# Shaping an antibody against ribosomal protein bL17

The binder, an antibody Fv, covers several strands, an adjoining helix and part of the tail of large ribosomal subunit protein bL17 from Acinetobacter baylyi. This surface mixes hydrophobic side chains with lysines and arginines. All structures and outcomes here are computed predictions, not experimental measurements.

Target sequence: MRHRNSGVKLGRTSSHRKAMFQNLANSLFEHELIKTTVPKAKELRRVAEPLITLAKNDTVANRRLAFARTRSAATVGKLFTVLGPRYKERNGGYLRVLKAGFRAGDAAPMAYVELVDREVNTSAE

Starting antibody: VH: QVQLVQSGAEVKKPGSSVKVSCKASGGNFNIDQISWVRQAPGQGLEYLGYIIAVLGKINYNEKFKGRVTITADKSTSTAYMELSSLRSEDTAVYYCARMTIRIDDDDEEEFVWGQGTMVTVSS VL: DVVMTQSPLSLPVTLGQPASISCRSSQSLLDVLGNNSLNWFQQRPGQSPRRLIYKASNRDSGVPDRFSGSGSGTDFTLKISRVEAEDVGVYYCMQDYNLRWTFGQGTKLEIK

Predicted structure:
Amino acid sequence: MRHRNSGVKLGRTSSHRKAMFQNLANSLFEHELIKTTVPKAKELRRVAEPLITLAKNDTVANRRLAFARTRSAATVGKLFTVLGPRYKERNGGYLRVLKAGFRAGDAAPMAYVELVDREVNTSAE
Amino acid sequence: QVQLVQSGAEVKKPGSSVKVSCKASGGNFNIDQISWVRQAPGQGLEYLGYIIAVLGKINYNEKFKGRVTITADKSTSTAYMELSSLRSEDTAVYYCARMTIRIDDDDEEEFVWGQGTMVTVSS
Amino acid sequence: DVVMTQSPLSLPVTLGQPASISCRSSQSLLDVLGNNSLNWFQQRPGQSPRRLIYKASNRDSGVPDRFSGSGSGTDFTLKISRVEAEDVGVYYCMQDYNLRWTFGQGTKLEIK
Repeated sequence: MRHRNSGVKLGRTSSHRKAMFQNLANSLFEHELIKTTVPKAKELRRVAEPLITLAKNDTVANRRLAFARTRSAATVGKLFTVLGPRYKERNGGYLRVLKAGFRAGDAAPMAYVELVDREVNTSAE
Repeated sequence: QVQLVQSGAEVKKPGSSVKVSCKASGGNFNIDQISWVRQAPGQGLEYLGYIIAVLGKINYNEKFKGRVTITADKSTSTAYMELSSLRSEDTAVYYCARMTIRIDDDDEEEFVWGQGTMVTVSS
Repeated sequence: DVVMTQSPLSLPVTLGQPASISCRSSQSLLDVLGNNSLNWFQQRPGQSPRRLIYKASNRDSGVPDRFSGSGSGTDFTLKISRVEAEDVGVYYCMQDYNLRWTFGQGTKLEIK
């Protein structure tokens, strides 16, 4: 049986889709919490989680591949120096998607996308 | 299973404040919506506000804005609702409720009510 | 903001007979993904409320199949196919469209 096509139709051309998800991923890695539409939030997982997995092993080849996918030196830097080490012991599931209400006008369902454990553990007092 | 346990009944004088606690066990307190709802004797349910701790997001019913303060303590998995400038019409059972707002594929939605806290405001 | 209107407010029913409660919202609760942000709760005498239905038509865990929800947009219905003695209580609809809640006035179901 053929695997279901995982692409979500988002009303954009293929090249605009690639650029949009690059920008979303870069924003997610920079801010560690972003707000977007539910379909984009779910698709972002497919783009962003492999980049975190890649960043667990800091090599020149892996940095080059991450740059090719993100086109952002700042993102590559954060991936390999902060996020890779943070998630070294976690096997996937680096993102969490939460309800964020609805956008005015078209009533599009919105979501927050956050990195799991993005806040350093609350200080054990 | 997720449980919500609220603090005990309170008797208050007009003009004072009350702070009701809601301790969660099980589940993901930080990423859930914790809402507060009250019910005056013989009356319906009335929304007060919510908090989503991981987002630092708080919402208040405009009717109570200025008198209601909702907070959370992540380390104890406890939400609080404080109502100030109490009046006799604030006499009610105060409930906390937890609703799952995670929207991952195949996740079940959960909804849990606390047992309620009777707050009586009398002279 | 969103006003929820229930009818009837009082519903006497003979044991074993069906019951139907209507809920209307002042704005559509339907999203572009086909979900409705509409919930039904039961409150038995002296108890906390209990969710029966979420997303207009999904039964919550442990809810008997004699309870069903239907409707979309602005008009919603809770049905009980055969009323039992344990069904006595007050029923509320509630919208959570933008995470803010508003409740209907409640419908008191009684056995006649």

Numbering is sequential along each chain. Antibody residues are marked VH or VL, and unmarked residues belong to the target. Each design is built from and compared with the parent sequence, meaning the best so far.

## The central strand and its flanks

Problem: What do VH Phe29Ser, VH Arg102Tyr and VL Val32Ile do together?

Solution: They are predicted to be strongly damaging and are dropped. VH Tyr102 in CDR-H3 stays against Arg96 and Leu98 and adds a hydrogen bond to Arg96, while VL Ile32 extends to Ala108. Some neighboring contacts disappear, but they hardly explain so large a fall. VH Phe29 has no steady target contact, so its ring may instead support CDR-H1.

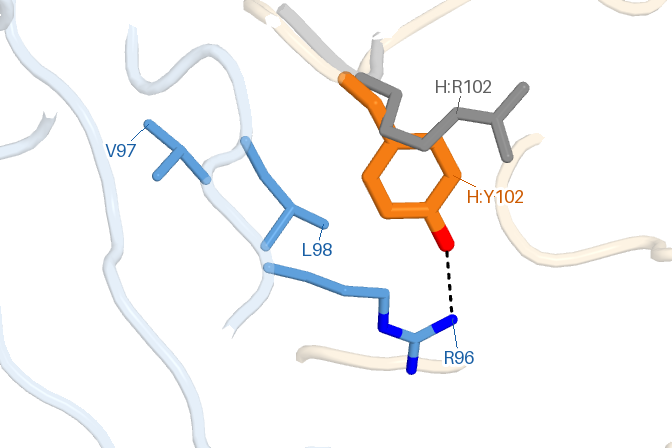
VH Arg102Tyr beside Arg96 and Leu98, with the old side chain gray, the new one orange and target residues blue. Only one of the repeated predictions is pictured each time, with dashes for its possible hydrogen bonds; a bond that most other predictions lack is treated as absent in the text.

Problem: How does a design with VH Leu55Val, VH Arg102Tyr and VL Leu33Asn fare?

Solution: It ranks lower, and the parent sequence stays. In CDR-H2, the shorter VH Val55 keeps target Leu33 and Tyr112 but loses Leu98. VL Asn33 only grazes Pro109, where leucine covers both Val38 and Pro109. CDR-H3 also loses contact with Val38 and its salt bridge to Arg45, so a looser fit at the helix may contribute.

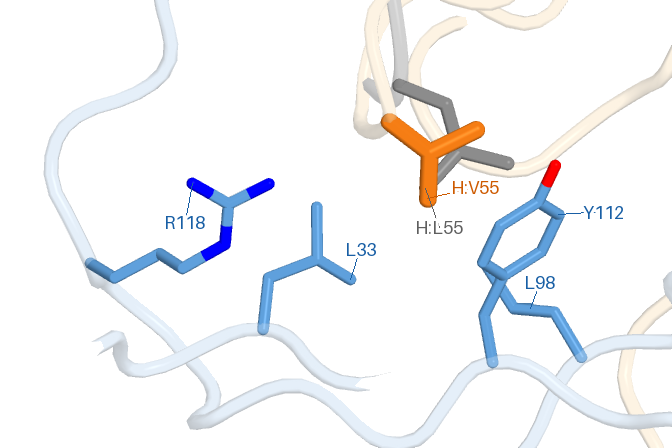
VH Leu55Val among target Leu33, Leu98 and Tyr112.

Problem: What follows from VH Ile103Leu with VL Asn98His?

Solution: The pair is predicted to be neutral and is not adopted. VH Leu103 preserves the backbone hydrogen bond to Val97 and the surrounding nonpolar contacts, adding Leu98, as suits a similarly sized aliphatic residue. VL His98 gives up a hydrogen bond to the Phe102 backbone, which new contacts with the target's tail may offset.

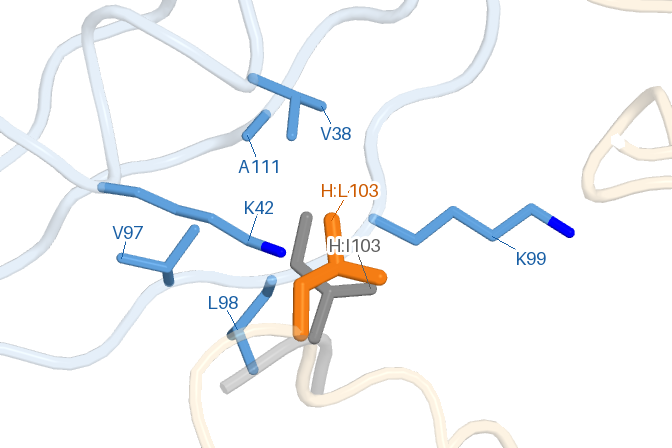
VH Ile103Leu near Val38, Val97, Leu98 and Lys99.

Problem: Where do VH Ile101Leu, VL Leu33Gln and VL Ser37Leu place the design?

Solution: It ranks lower and is set aside. VH Leu101 retains the backbone pairing with Lys99, and VL Leu37 makes fuller contact with Phe102. However, VL Gln33 merely brushes the helix, and CDR-L3 loses contacts with Lys99 and the Phe102 backbone. No single mutation can be blamed.

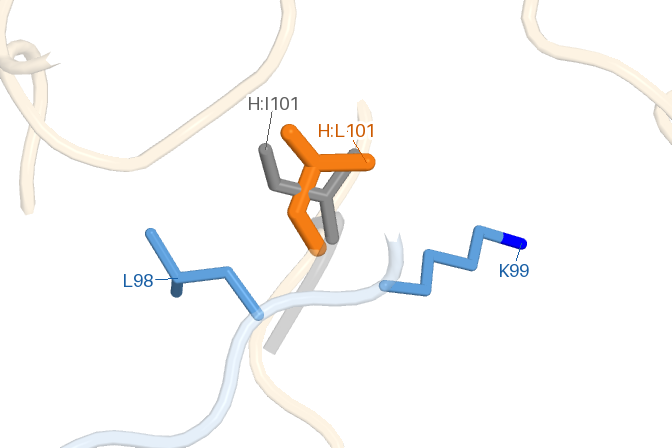
VH Ile101Leu alongside Leu98 and Lys99.

## Around target Lys99 and Phe102

Problem: What is the effect of VL Ser37Arg, VL Tyr97Leu and VL Asn98Arg?

Solution: The set is predicted to be harmful and is discarded. Both CDR-L3 replacements maintain their contacts with Phe102. VL Arg37 meets that ring too, but brings a positive charge close to Lys99, so repulsion is a plausible cost. The salt bridge to Arg45 also disappears.

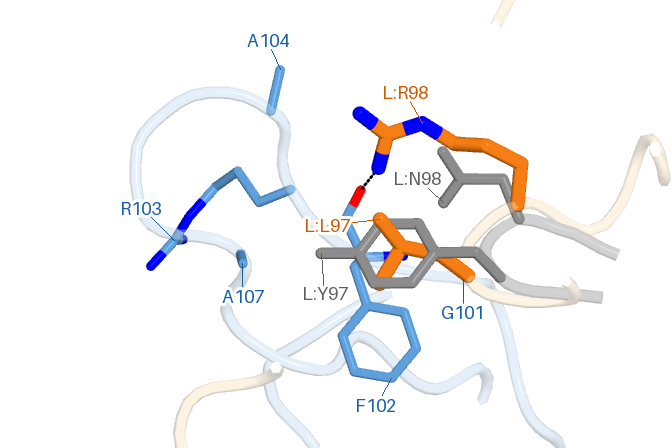
VL Tyr97Leu and VL Asn98Arg near Gly101, Phe102 and Arg103.

Problem: How does the antibody respond to VH Leu55Trp, VH Thr100Tyr and VH Glu109Lys?

Solution: This design ranks far lower and is not kept. Its position on the target cannot be modelled reliably, so the new contacts are unknown. VH Glu109 forms a salt bridge with Lys99 in the parent sequence, and reversing its charge probably creates repulsion. The added aromatic rings could also cause crowding.

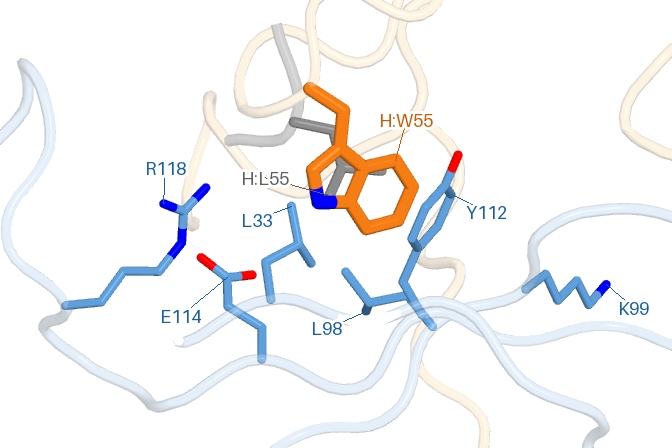
VH Leu55Trp with target Leu33, Leu98 and Tyr112.

## The helix and neighboring strands

Problem: What comes of combining VH Arg102Tyr, VL Leu33Asn and VL Ala56Gly?

Solution: The combination is predicted to be slightly deleterious, so the starting antibody remains the parent sequence. VH Tyr102 still lies against Arg96 and Leu98, and VL position 56 has no steady target contact in either form. As in the earlier design sharing the other two mutations, contacts with Val38 and Arg45 are lost, which may account for the decline.

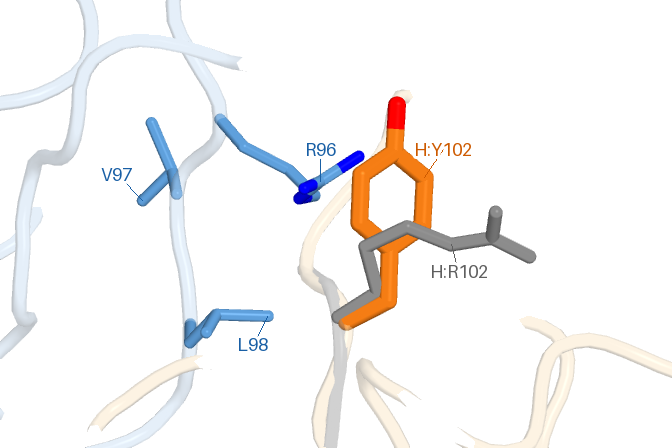
VH Arg102Tyr next to Arg96, Val97 and Leu98.

Problem: How do VH Asn30Asp, VH Leu55Ile and VH Asp104Phe affect the design?

Solution: They are predicted to be advantageous, and all enter the parent sequence. VH Phe104 nestles against Val38, Ala41, Lys42 and Val97, and its backbone hydrogen-bonds to Arg45. VH Asp105 takes over the Arg45 salt bridge from the replaced aspartate. Covering nonpolar surface while preserving the charge pair is a likely benefit, though no mutation is tested alone. VH Ile55 keeps target Leu33 and Tyr112, while VH Asp30 makes no steady contact.

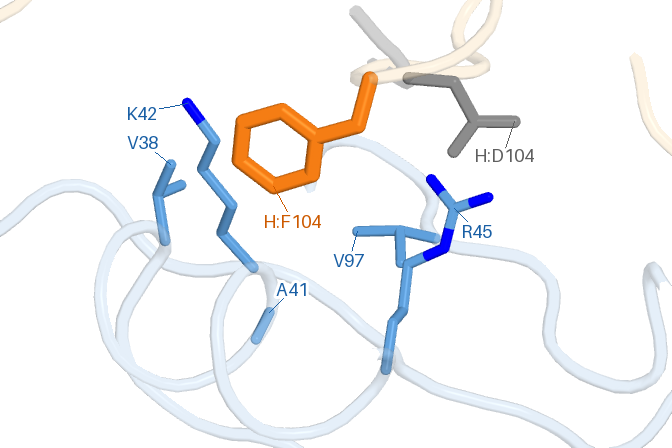
VH Asp104Phe with Val38, Ala41, Lys42, Arg45 and Val97.

Problem: What happens with VH Val54Phe, VL Asp31Tyr and VL Asn98Leu?

Solution: The design ranks lower and is dropped. Both new rings touch more of the target, but hydrogen bonds to Arg118 and the Phe102 backbone vanish. The antibody also shifts, and VH Ile55 loses target Leu33. Extra bulk may be displacing an established fit.

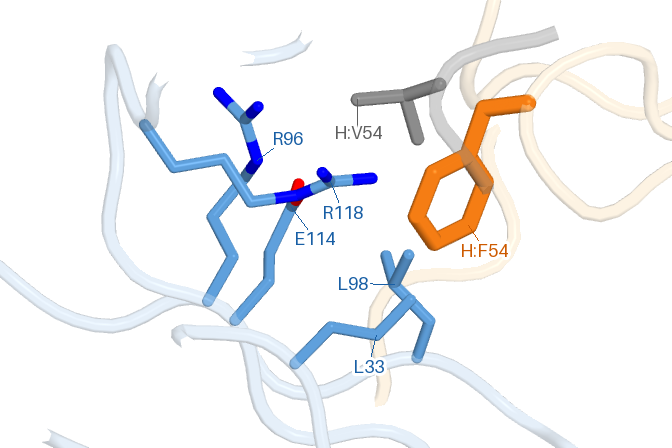
VH Val54Phe near target Leu33, Leu98, Glu114 and Arg118.

Problem: What results from VH Phe104Asp, VH Asp105Glu and VH Phe111Val?

Solution: These mutations are predicted to be damaging and are left behind. Both acidic residues form salt bridges with Arg45, but the ring's contacts with Val38, Ala41 and Lys42 are gone. That supports a hydrophobic role for VH position 104, although VH Arg102 also moves near the like-charged Arg45, and VH Val111 could act indirectly.

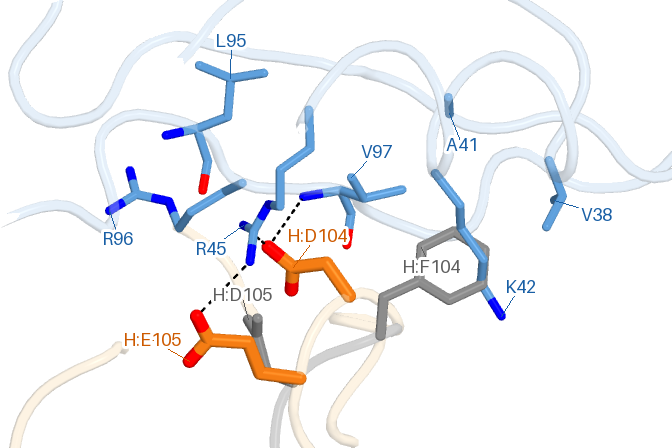
VH Phe104Asp and VH Asp105Glu near Val38, Lys42, Arg45 and Val97.

## CDR-H1, CDR-L1 and the strand edge

Problem: How does VH Ile31Ser paired with VL Asp31Tyr compare?

Solution: The design ranks higher and becomes the parent sequence. VL Tyr31 lies against Lys99 as well as Phe102, and a ring plausibly suits the lysine's nonpolar stem and the aromatic neighbor. VH Ser31 keeps Arg96 and adds Leu98. The same tyrosine appears in a lower-ranked design above, so the accompanying mutations evidently matter.

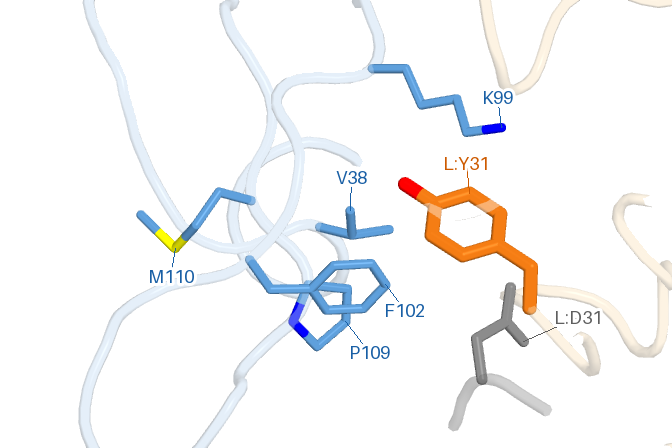
VL Asp31Tyr beside Lys99, Phe102 and Pro109.

Problem: What do VH Ala53Pro, VH Thr100Asp and VL Leu33Asn change?

Solution: They are predicted to be slightly beneficial and are carried forward. None touches the target steadily, so the effect may be indirect: VH Asp30 now engages Arg96, and VH Ile103 adds Leu98. VL Leu33 only skims Lys42 before this change, so replacing it may cost less than it does in the starting antibody.

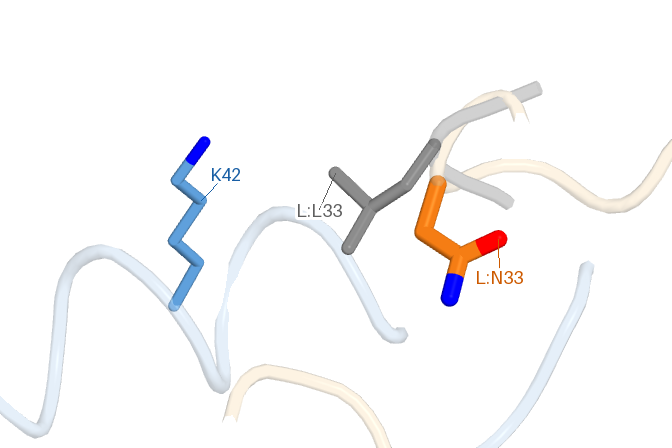
VL Leu33Asn with target Lys42.

Problem: Where does a design carrying VH Asp30Asn and VH Ile101Val stand?

Solution: It ranks about level, leaving the parent sequence unchanged. The smaller VH Val101 still contacts Leu98 and pairs with the Lys99 backbone. VH Asn30 trades Arg96 for Val120, while VH Ser31 gains hydrogen bonds to Arg96 and Glu114, possibly compensating.

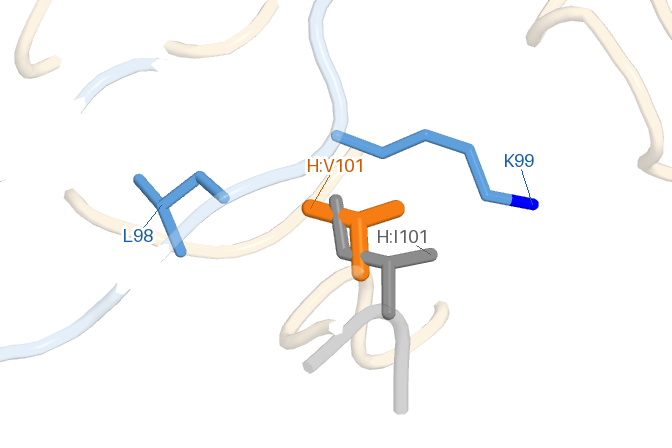
VH Ile101Val beside Leu98 and Lys99.

Problem: How do VH Asp30Asn, VH Ile101Asn and VL Val32Leu fare?

Solution: Together they are predicted to be harmful and are not adopted. VH Asn101 adds a hydrogen bond to the Lys99 backbone, and VL Leu32 reaches Pro39. Yet VH Asn30 leaves Arg96, VH Asp105 loses Arg45, and VL Tyr31 loses Phe102. A polar group beside Leu98 or the larger CDR-L1 side chain may unsettle the fit.

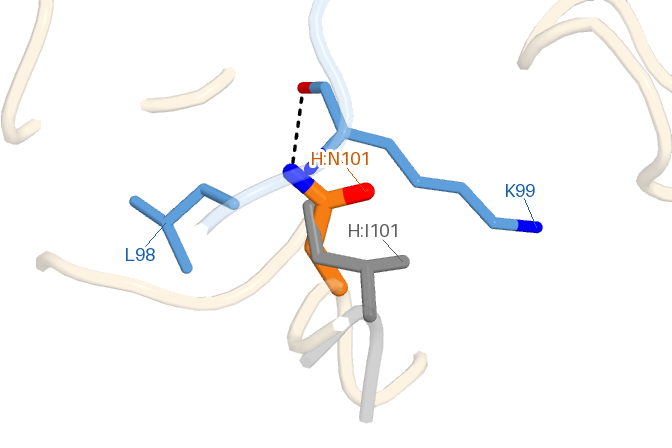
VH Ile101Asn beside Leu98 and Lys99.

## The whole interface

The best design ranks far higher than the start, and its interface is predicted with confidence. It carries VH Asn30Asp, VH Ile31Ser, VH Ala53Pro, VH Leu55Ile, VH Thr100Asp, VH Asp104Phe, VL Asp31Tyr and VL Leu33Asn.

Final antibody: VH: QVQLVQSGAEVKKPGSSVKVSCKASGGNFDSDQISWVRQAPGQGLEYLGYIIPVIGKINYNEKFKGRVTITADKSTSTAYMELSSLRSEDTAVYYCARMDIRIFDDDEEEFVWGQGTMVTVSS VL: DVVMTQSPLSLPVTLGQPASISCRSSQSLLYVNGNNSLNWFQQRPGQSPRRLIYKASNRDSGVPDRFSGSGSGTDFTLKISRVEAEDVGVYYCMQDYNLRWTFGQGTKLEIK

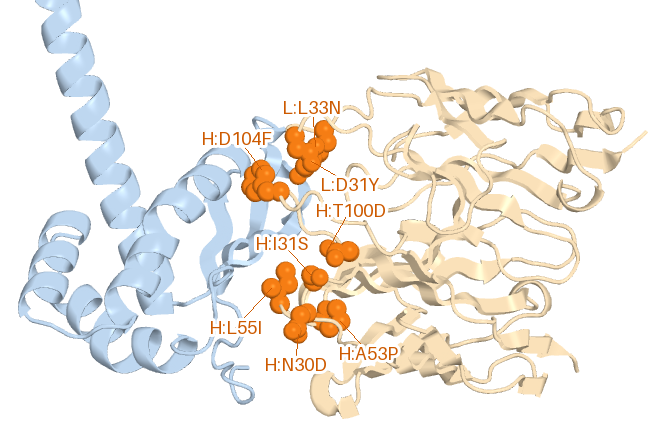
The final complex, with the target pale blue, the antibody pale orange and side chains that differ from the start as orange spheres.

The predictions favor a CDR-H3 that pairs its backbone with Val97 and Lys99, using aliphatic residues at VH positions 103 and 101. Isoleucine serves at both, with leucine tolerated at VH 103 and valine at VH 101. At the helix, they favor phenylalanine at VH 104 beside an acidic VH 105 for Arg45.

Around this core, the favored design places VH Val54 against Glu114 and VH Ile55 against target Leu33 and Tyr112. VL Tyr31 and VL Tyr97 meet Phe102, and VL Asp96 balances Lys99. The predictions argue against positive charge near Lys99, large rings at VH 54 or 55, and tyrosine at VH 102, though each caution comes from mutations made in combination.